Biochemist: The target is a DUF4286 domain-containing protein from Pseudomonadota: MSAPRADTAGDVAGAIYEVNLDLDAAIADDYLAWLREHIAQICALPGFLGATLHLVADPLAEPGRRALCVQYRLRDQAALDDYLRDHAPRLRADGMARFGGKFSASRRILHPIAN

The starting design is a 94-residue minibinder: SVEEEIDKLYKKAEKVAKKYVEAYYSGKASPNVFKELEKQLAEIRKQLVKLAKENGVKLPVYIFEFKGETYYIPVDDDLRLYNDNGKLLYEVKN

Backbone model:
């Protein structure tokens, strides 16, 4: 379970786009396989520095559910705005067509604060 | 063109879906309101599927925005309406 470390080479994320996913456990393995490809497609878009995919360790998912969290690292908020405007609806539509009704999503946007 | 006719039907579906969304979240709509809106969506689905089948085209997932939220209408054997978080609001089965 290695998080990618390759994008620390001088590029600091100006925005983190966090997507929390609650899945029906029955489709979770199929969803995860699809999600890895989905993440790779997103990370090939302009302004993305990479992503880290997590199992949510706490709080534990309810019985029959699986919880995942993806944190996408973007150059800055403007790059995220471009993604949300130009790509996100189409990419989300693919997930809806495949797994709609068997997952739910919630999202946060995070900006780093200097120490 | 076939694409123009599909777009026209999807825009018609969007108008009905917006009324469905309003009724759904109002908490006050009578069952008859939902039944009428579902009937309209079922007819539009039927026309979309027929048009797509006759012309050998795939129906794209239709995407629309309403009151700051994004909604999704995939159409195949069913017509389904999802919000941006993956919640199923409506389904017409074959």
């Amino acid at each position: 379970m290695s998080a990618p470390r390759a994008d620390t080479a001088g590029d600091v994320a100006g925005a983190i786009y966090e997507v929390n996913l609650d899945l029906d456990a029955a489709i979770a393995d199929d969803y995860l396989a699809w999600l890895r490809e989905h993440i790779a497609q997103i990370c090939a878009l302009p302004g993305f520095l990479g992503a880290t995919l997590h199992l949510v360790a706490d709080p534990l998912a309810e019985p029959g559910r699986r919880a995942l969290c993806v944190q996408y690292r973007l150059r800055d908020q403007a790059a995220l705005d471009d993604y949300l405007r130009d790509h996100a609806p189409r990419l989300r539509a693919d997930g809806m067509a495949r797994f709609g009704g068997k997952f739910s999503a919630s999202r946060r946007i995070l900006h780093p604060i200097a120490n | 063109s076939v694409e123009e006719e599909i777009d026209k039907l999807y825009k018609k579906a969007e108008k009905v879906a917006k009324k469905y969304v309003e009724a759904y979240y109002s908490g006050k709509a009578s069952p008859n309101v939902f039944k009428e809106l579902e009937k309209q969506l079922a007819e539009i689905r039927k026309q979309l599927v027929k048009l797509a089948k006759e012309n050998g085209v795939k129906l794209p997932v239709y995407i629309f925005e309403f009151k700051g939220e994004t909604y999704y209408i995939p159409v195949d054997d069913d017509l389904r309406l999802y919000n941006d978080n993956g919640k199923l609001l409506y389904e017409v089965k074959n």

Where do they meet?

Structural biologist: The site spans the target's helical stretch from Ala88 to Ala97, a loop at Gly100 and Gly101, and a strand from Phe103 to Arg107. Binder Val61, Ile63, Tyr72 and Tyr82 lie against the helix, while binder Asp84 and Asn85 reach the strand. All structures here are predicted, and the binding outcomes are computed from them rather than measured.

Biochemist: What do the binder edits P31S and P74V do?

Structural biologist: They are predicted to stabilize the complex, and this variant becomes the baseline. In the binder's second strand, Pro74 makes no lasting contact, whereas Val74 rests against target Met96 and Ala97. Valine suits both a strand and a nonpolar patch, so it probably matters more than Ser31, which sits off the interface in the second helix, though neither edit is isolated.

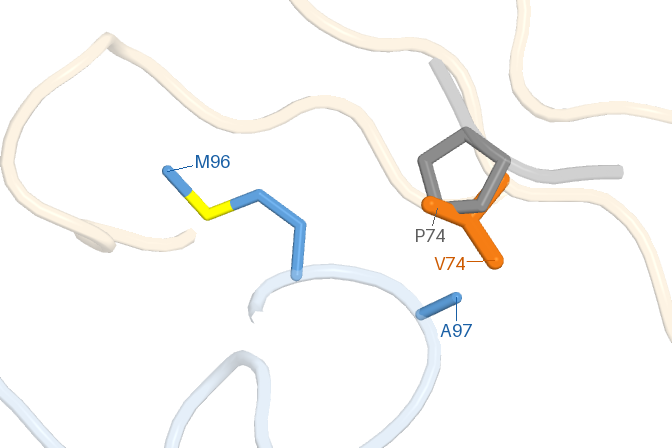
P74V beside target Met96 and Ala97, with the old side chain gray, the new one orange and target residues blue. These views use one predicted model apiece and draw its polar contacts as dashes; the text follows the consensus of the predictions, so the two can differ.

Biochemist: How about T70M with Y82W?

Structural biologist: Predicted binding is much weaker. In the baseline, binder Thr70 grazes target Pro89, while Tyr82, in the third strand, covers target Met96 and hydrogen-bonds to the Gly100 backbone. Larger side chains may crowd these spots, but the variant cannot be placed reliably on the target.

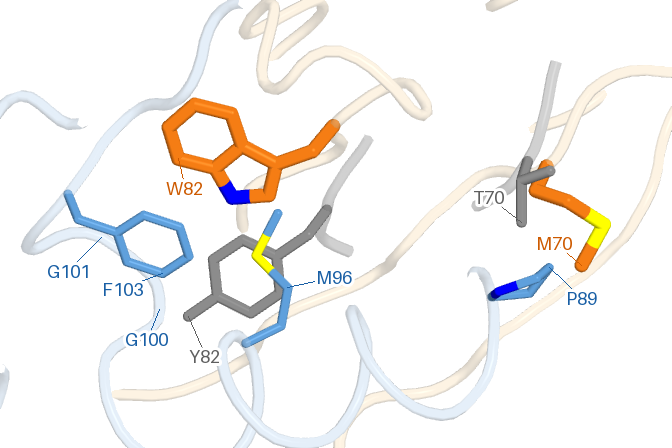
Y82W and T70M with target Pro89, Met96 and Gly100.

Biochemist: And V61W with N85Y?

Structural biologist: A large predicted loss, with no trustworthy binding geometry. Both are loop positions: binder Val61 sits on target Ala93, and binder Asn85 hydrogen-bonds to target Arg107 and the Ala105 backbone. Either spot may lack room for an aromatic ring.

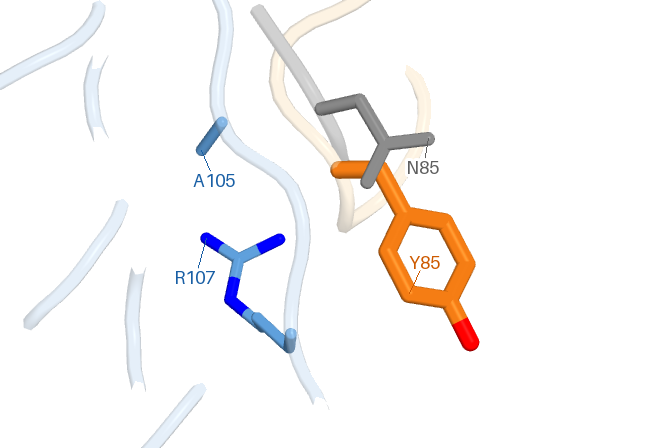
N85Y with target Ala105 and Arg107.

Biochemist: What happens with D84V, N85Q and G86Y?

Structural biologist: They are predicted to destabilize the complex greatly, leaving its arrangement uncertain. Valine cannot keep the salt bridge from binder Asp84 to target Arg92, and replacing Gly86 may distort the binder loop that meets the target strand. Their separate effects are unknown.

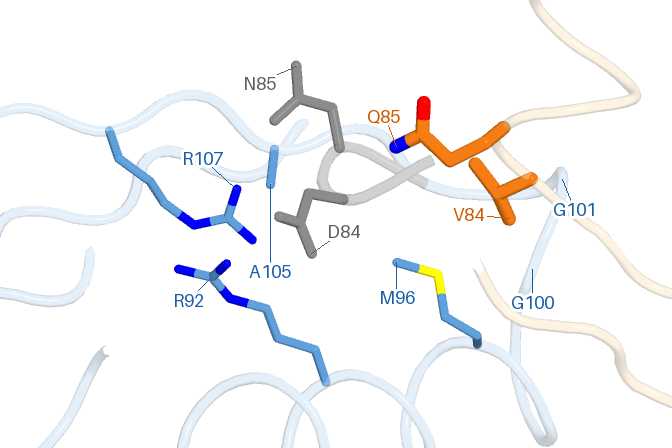
N85Q and D84V, laid onto the baseline pose, with target Arg92, Ala105 and Arg107.

Biochemist: What about V61F and I63D?

Structural biologist: That variant is predicted to bind far worse. Ile63, in the binder's first strand, normally nestles against target Pro89 and Ala93. Burying a charge there is probably costly, and Phe61 may add crowding, but no dependable pose confirms either idea.

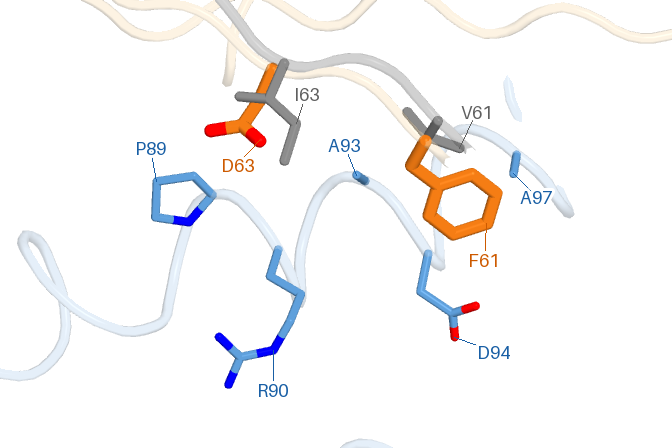
V61F and I63D with target Pro89, Ala93 and Ala97.

Biochemist: And Y72E with Y82M?

Structural biologist: The pair is predicted to be strongly deleterious, with no settled placement. Tyr72, in the binder's second strand, spreads across target Pro89, Arg92, Ala93 and Met96, a surface that glutamate likely covers poorly. Methionine also lacks the Tyr82 hydroxyl for bonding to target Gly100.

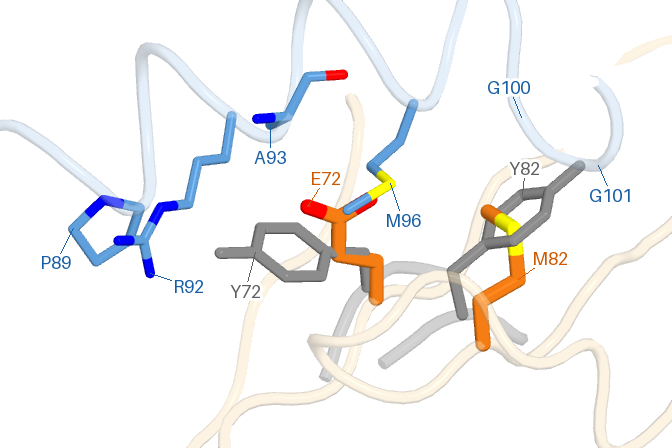
Y72E and Y82M, superimposed on the baseline pose, with target Pro89, Met96 and Gly100.

Biochemist: How do I63V and G86N fare?

Structural biologist: Predicted binding is far weaker, and the docking is unclear. Valine shortens the side chain reaching target Pro89 and Ala93. Binder Gly86 skims target Met96, Gly101 and Phe103, where any side chain might force the loop to shift.

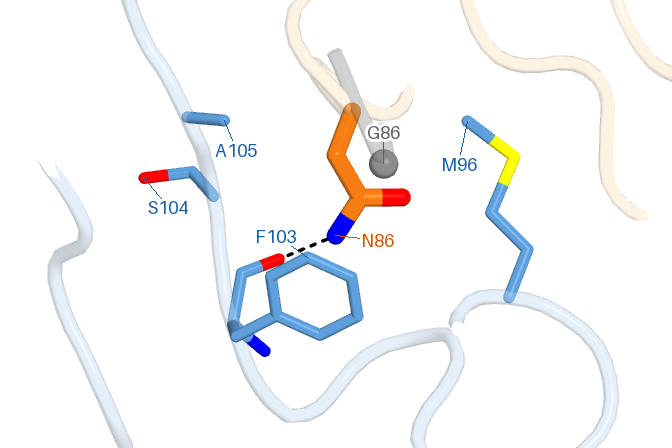
G86N with target Met96, Phe103, Ser104 and Ala105.

Biochemist: What of Y72G with V74Y?

Structural biologist: They bring a large predicted loss. Glycine removes the ring lying across the target helix, and a tyrosine replacing binder Val74, beside target Met96 and Ala97, apparently cannot compensate. Where the new ring would sit is uncertain.

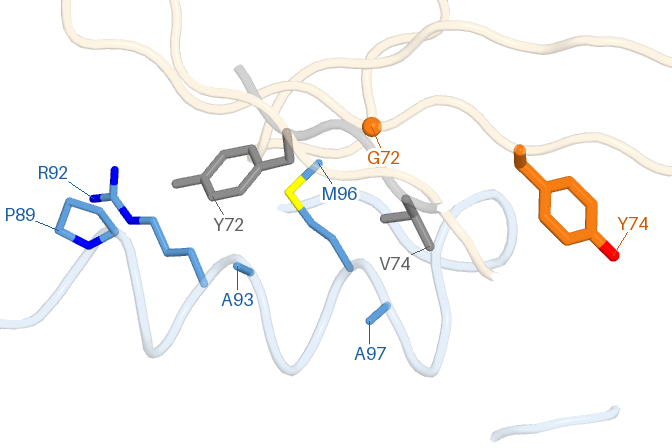
Y72G and V74Y with target Pro89, Ala93, Met96 and Ala97.

Biochemist: And I63E with Y72F?

Structural biologist: This variant is predicted to bind much worse and has no convincing pose. Phenylalanine keeps the ring, so I suspect the charge introduced beside target Pro89 and Ala93, although the missing hydroxyl could also matter.

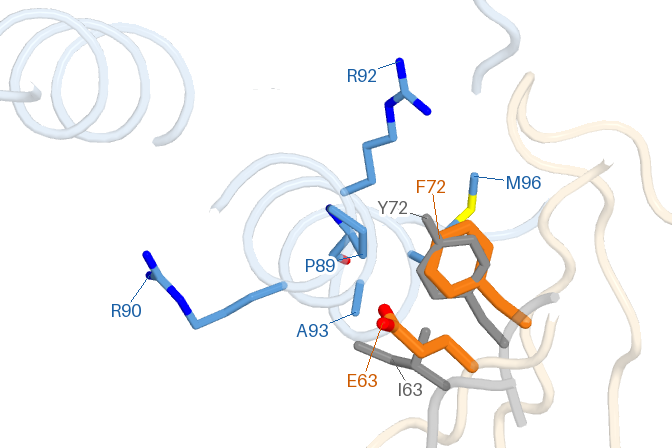
Y72F and I63E with target Pro89, Arg92, Ala93 and Met96.

Biochemist: What do V75P, D76K and Y82F do?

Structural biologist: They are predicted to destabilize the complex. Binder Val75 and Asp76 have no consistent target contact, but proline could disrupt the second strand. Phenylalanine cannot make the tyrosine's hydrogen bond to target Gly100. Without a reliable pose, both explanations stay tentative.

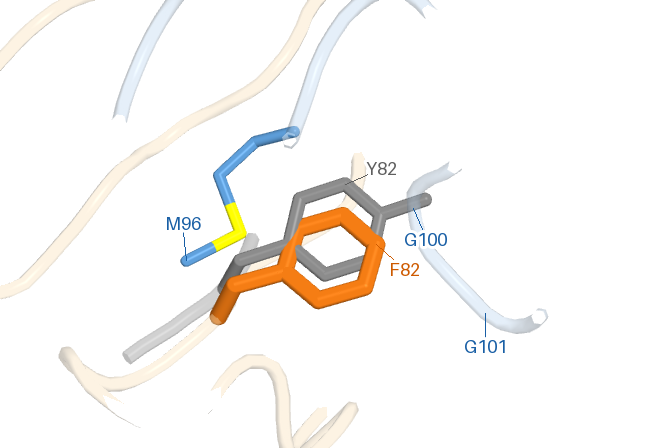
Y82F with target Met96, Gly100 and Gly101.

Biochemist: How about T70L and Y72D?

Structural biologist: Predicted binding is much weaker, with the binder's position unresolved. Binder Thr70 only brushes target Pro89, so the likelier cause is trading the broad Tyr72 ring for a short, charged group.

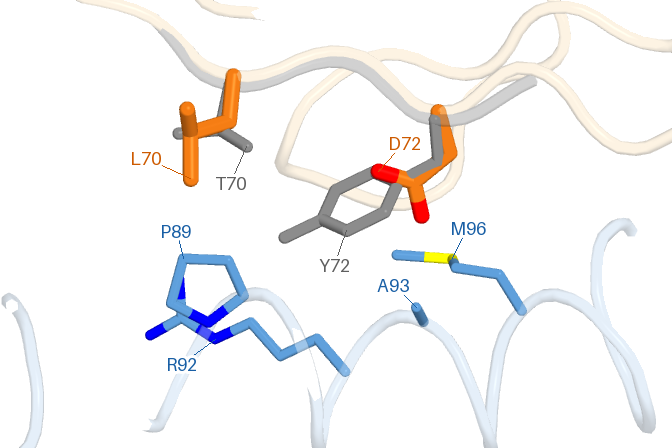
Y72D and T70L, overlaid on the baseline pose, with target Pro89, Arg92, Ala93 and Met96.

Biochemist: What comes of V61M, R80A and N83Y?

Structural biologist: The variant is predicted to bind far worse. In the baseline, binder Val61 rests on target Ala93, Arg80 in the binder's third strand skims target Ala97 and Gly100, and binder loop residue Asn83 just reaches target Met96. Methionine and tyrosine may crowd the target helix, while alanine removes a long polar side chain at the edge of the site. The modelled placement is too uncertain to tell these effects apart.

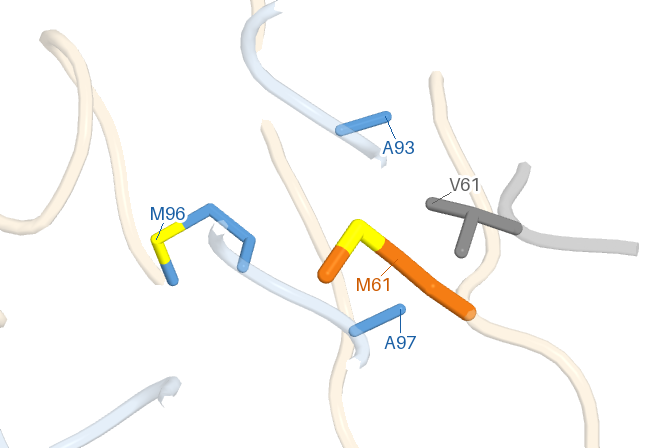
V61M with target Ala93, Met96 and Ala97.

Biochemist: And D78S, Y82N and Y90A?

Structural biologist: A predicted gain, so all three enter the baseline. Binder Asn82 still touches target Met96 but gives up the contacts with Gly100, while binder Leu88 now settles against target Gly101. Binder positions 78, in a loop, and 90, in the fourth strand, stay off the interface. The contacts do not clearly explain this result.

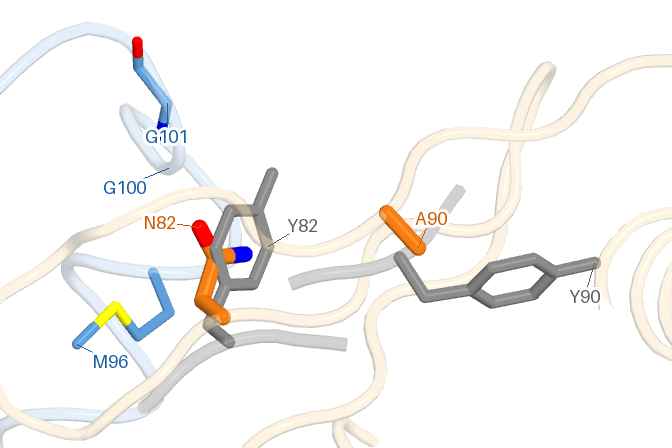
Y82N and Y90A with target Met96, Gly100 and Gly101.

Biochemist: What happens with V61D, N83L and G86M?

Structural biologist: Together they are predicted to be highly deleterious, and no clear pose emerges. Aspartate puts a charge where binder Val61 meets target Ala93 and Ala97. Binder Asn83 and Gly86 only graze the target around Met96, but replacing them could reshape their loop.

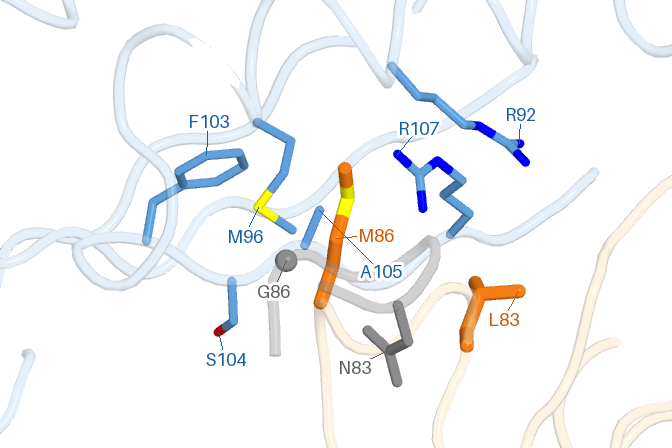
G86M and N83L with target Arg92, Met96 and Phe103.

Biochemist: What about N82L with N85E?

Structural biologist: Predicted binding is much stronger, making this the baseline. Binder Leu82 lies against target Met96 and Gly100, and leucine is a natural partner for nonpolar methionine. Binder Glu85 keeps the backbone pairing with target Ala105 and packs against it, but loses the hydrogen bond to Arg107.

Elsewhere, new hydrogen bonds reach the target backbone, from binder Tyr72 to Pro89 and from binder Arg80 to Ala97 and Gly100. Binder Asp84 and Leu88 lose their packing against target Arg92 and Gly101, respectively, though the salt bridge remains.

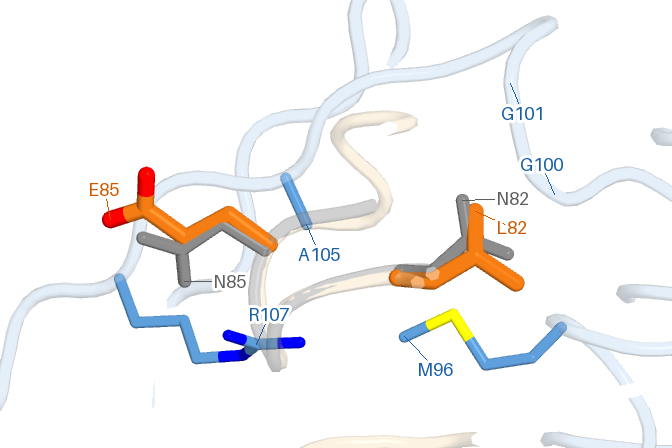
N85E and N82L with target Met96, Gly100, Ala105 and Arg107.

Biochemist: And R80Q, G86N and L88Q?

Structural biologist: A large predicted loss. Binder Gln80 bonds to the backbone of target Gly101 instead of Ala97 and Gly100, and binder Gln88 makes no lasting contact. Binder Asn86 gives up glycine's backbone bond to target Gly101, touching Met96 and Phe103 and bonding to the Gly100 and Phe103 backbones.

Binder Val61 and Asp84 gain packing, but Val74 and Leu82 lose some, and Tyr72 loses its bond to target Pro89. The new contacts seem to come at the expense of the overall fit.

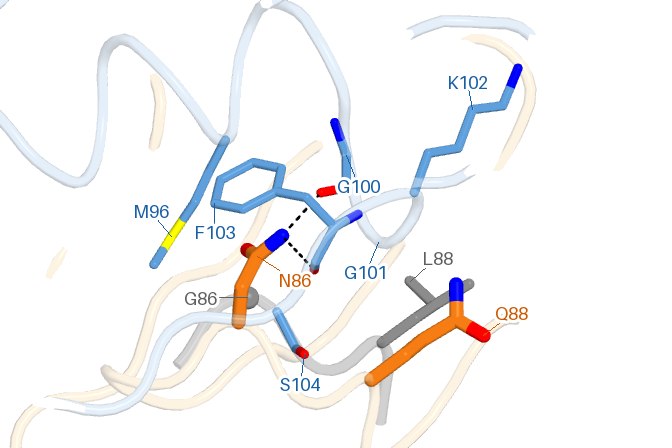
G86N and L88Q with target Met96, Gly100, Gly101 and Phe103.

Biochemist: How do L37I and E85N fare?

Structural biologist: They are predicted to be neutral, so the baseline stands. Binder position 37, in the second helix, stays off the interface. Binder Asn85 regains the bond to target Arg107 and Asp84 its packing against target Arg92, while Tyr72 loses its bond to target Pro89. Since restoring asparagine changes so little, Leu82 probably accounts for most of the predicted gain from N82L with N85E.

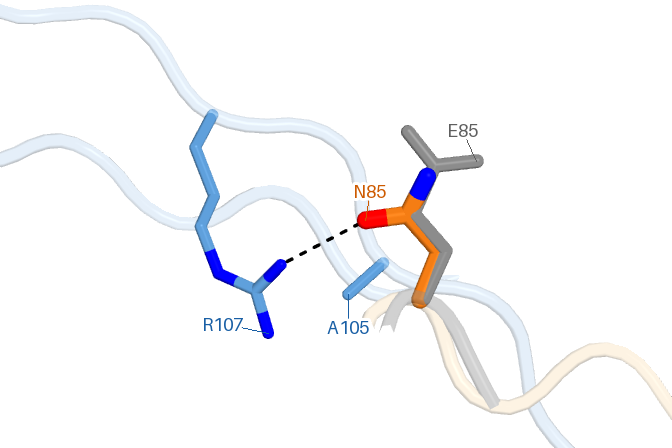
E85N with target Ala105 and Arg107.

Biochemist: Which design ranks highest overall?

Structural biologist: The one carrying P31S, P74V, D78S, Y82L, N85E and Y90A. It is predicted to bind far better than the start, with a confidently modelled interface: SVEEEIDKLYKKAEKVAKKYVEAYYSGKASSNVFKELEKQLAEIRKQLVKLAKENGVKLPVYIFEFKGETYYIVVDDSLRLLNDEGKLLAEVKN

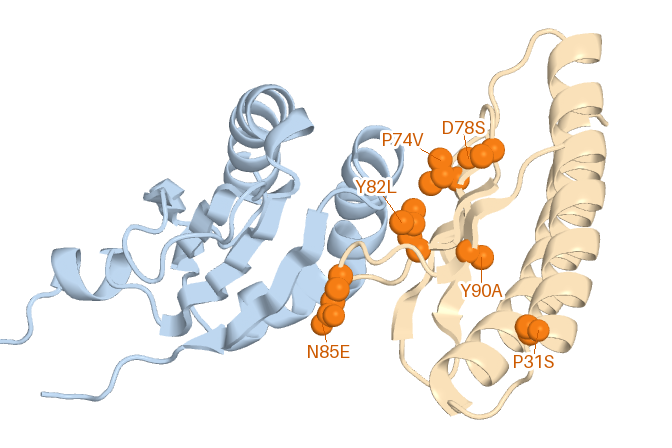
The whole final complex, with the target pale blue, the binder pale orange and side chains that differ from the start as orange spheres.

Biochemist: So what does this target want from a binder?

Structural biologist: The predictions favor nonpolar cover for target Pro89, Ala93, Met96 and Ala97, supplied by the binder's Tyr72 ring and aliphatic Val61, Ile63, Val74 and Leu82. Around that patch they favor polar anchors: binder Arg80 bonding to the target backbone, Asp84 pairing with target Arg92, and the backbones of binder positions 85 and 86 meeting target Ala105 and Gly101. Position 85 accepts glutamate or asparagine, while 86 appears to need glycine.

They disfavor acidic residues at binder positions 61, 63 and 72, bulky rings at 61 and 74, and losing the Tyr72 ring. Those edits all come in combinations, so each individual warning is an inference.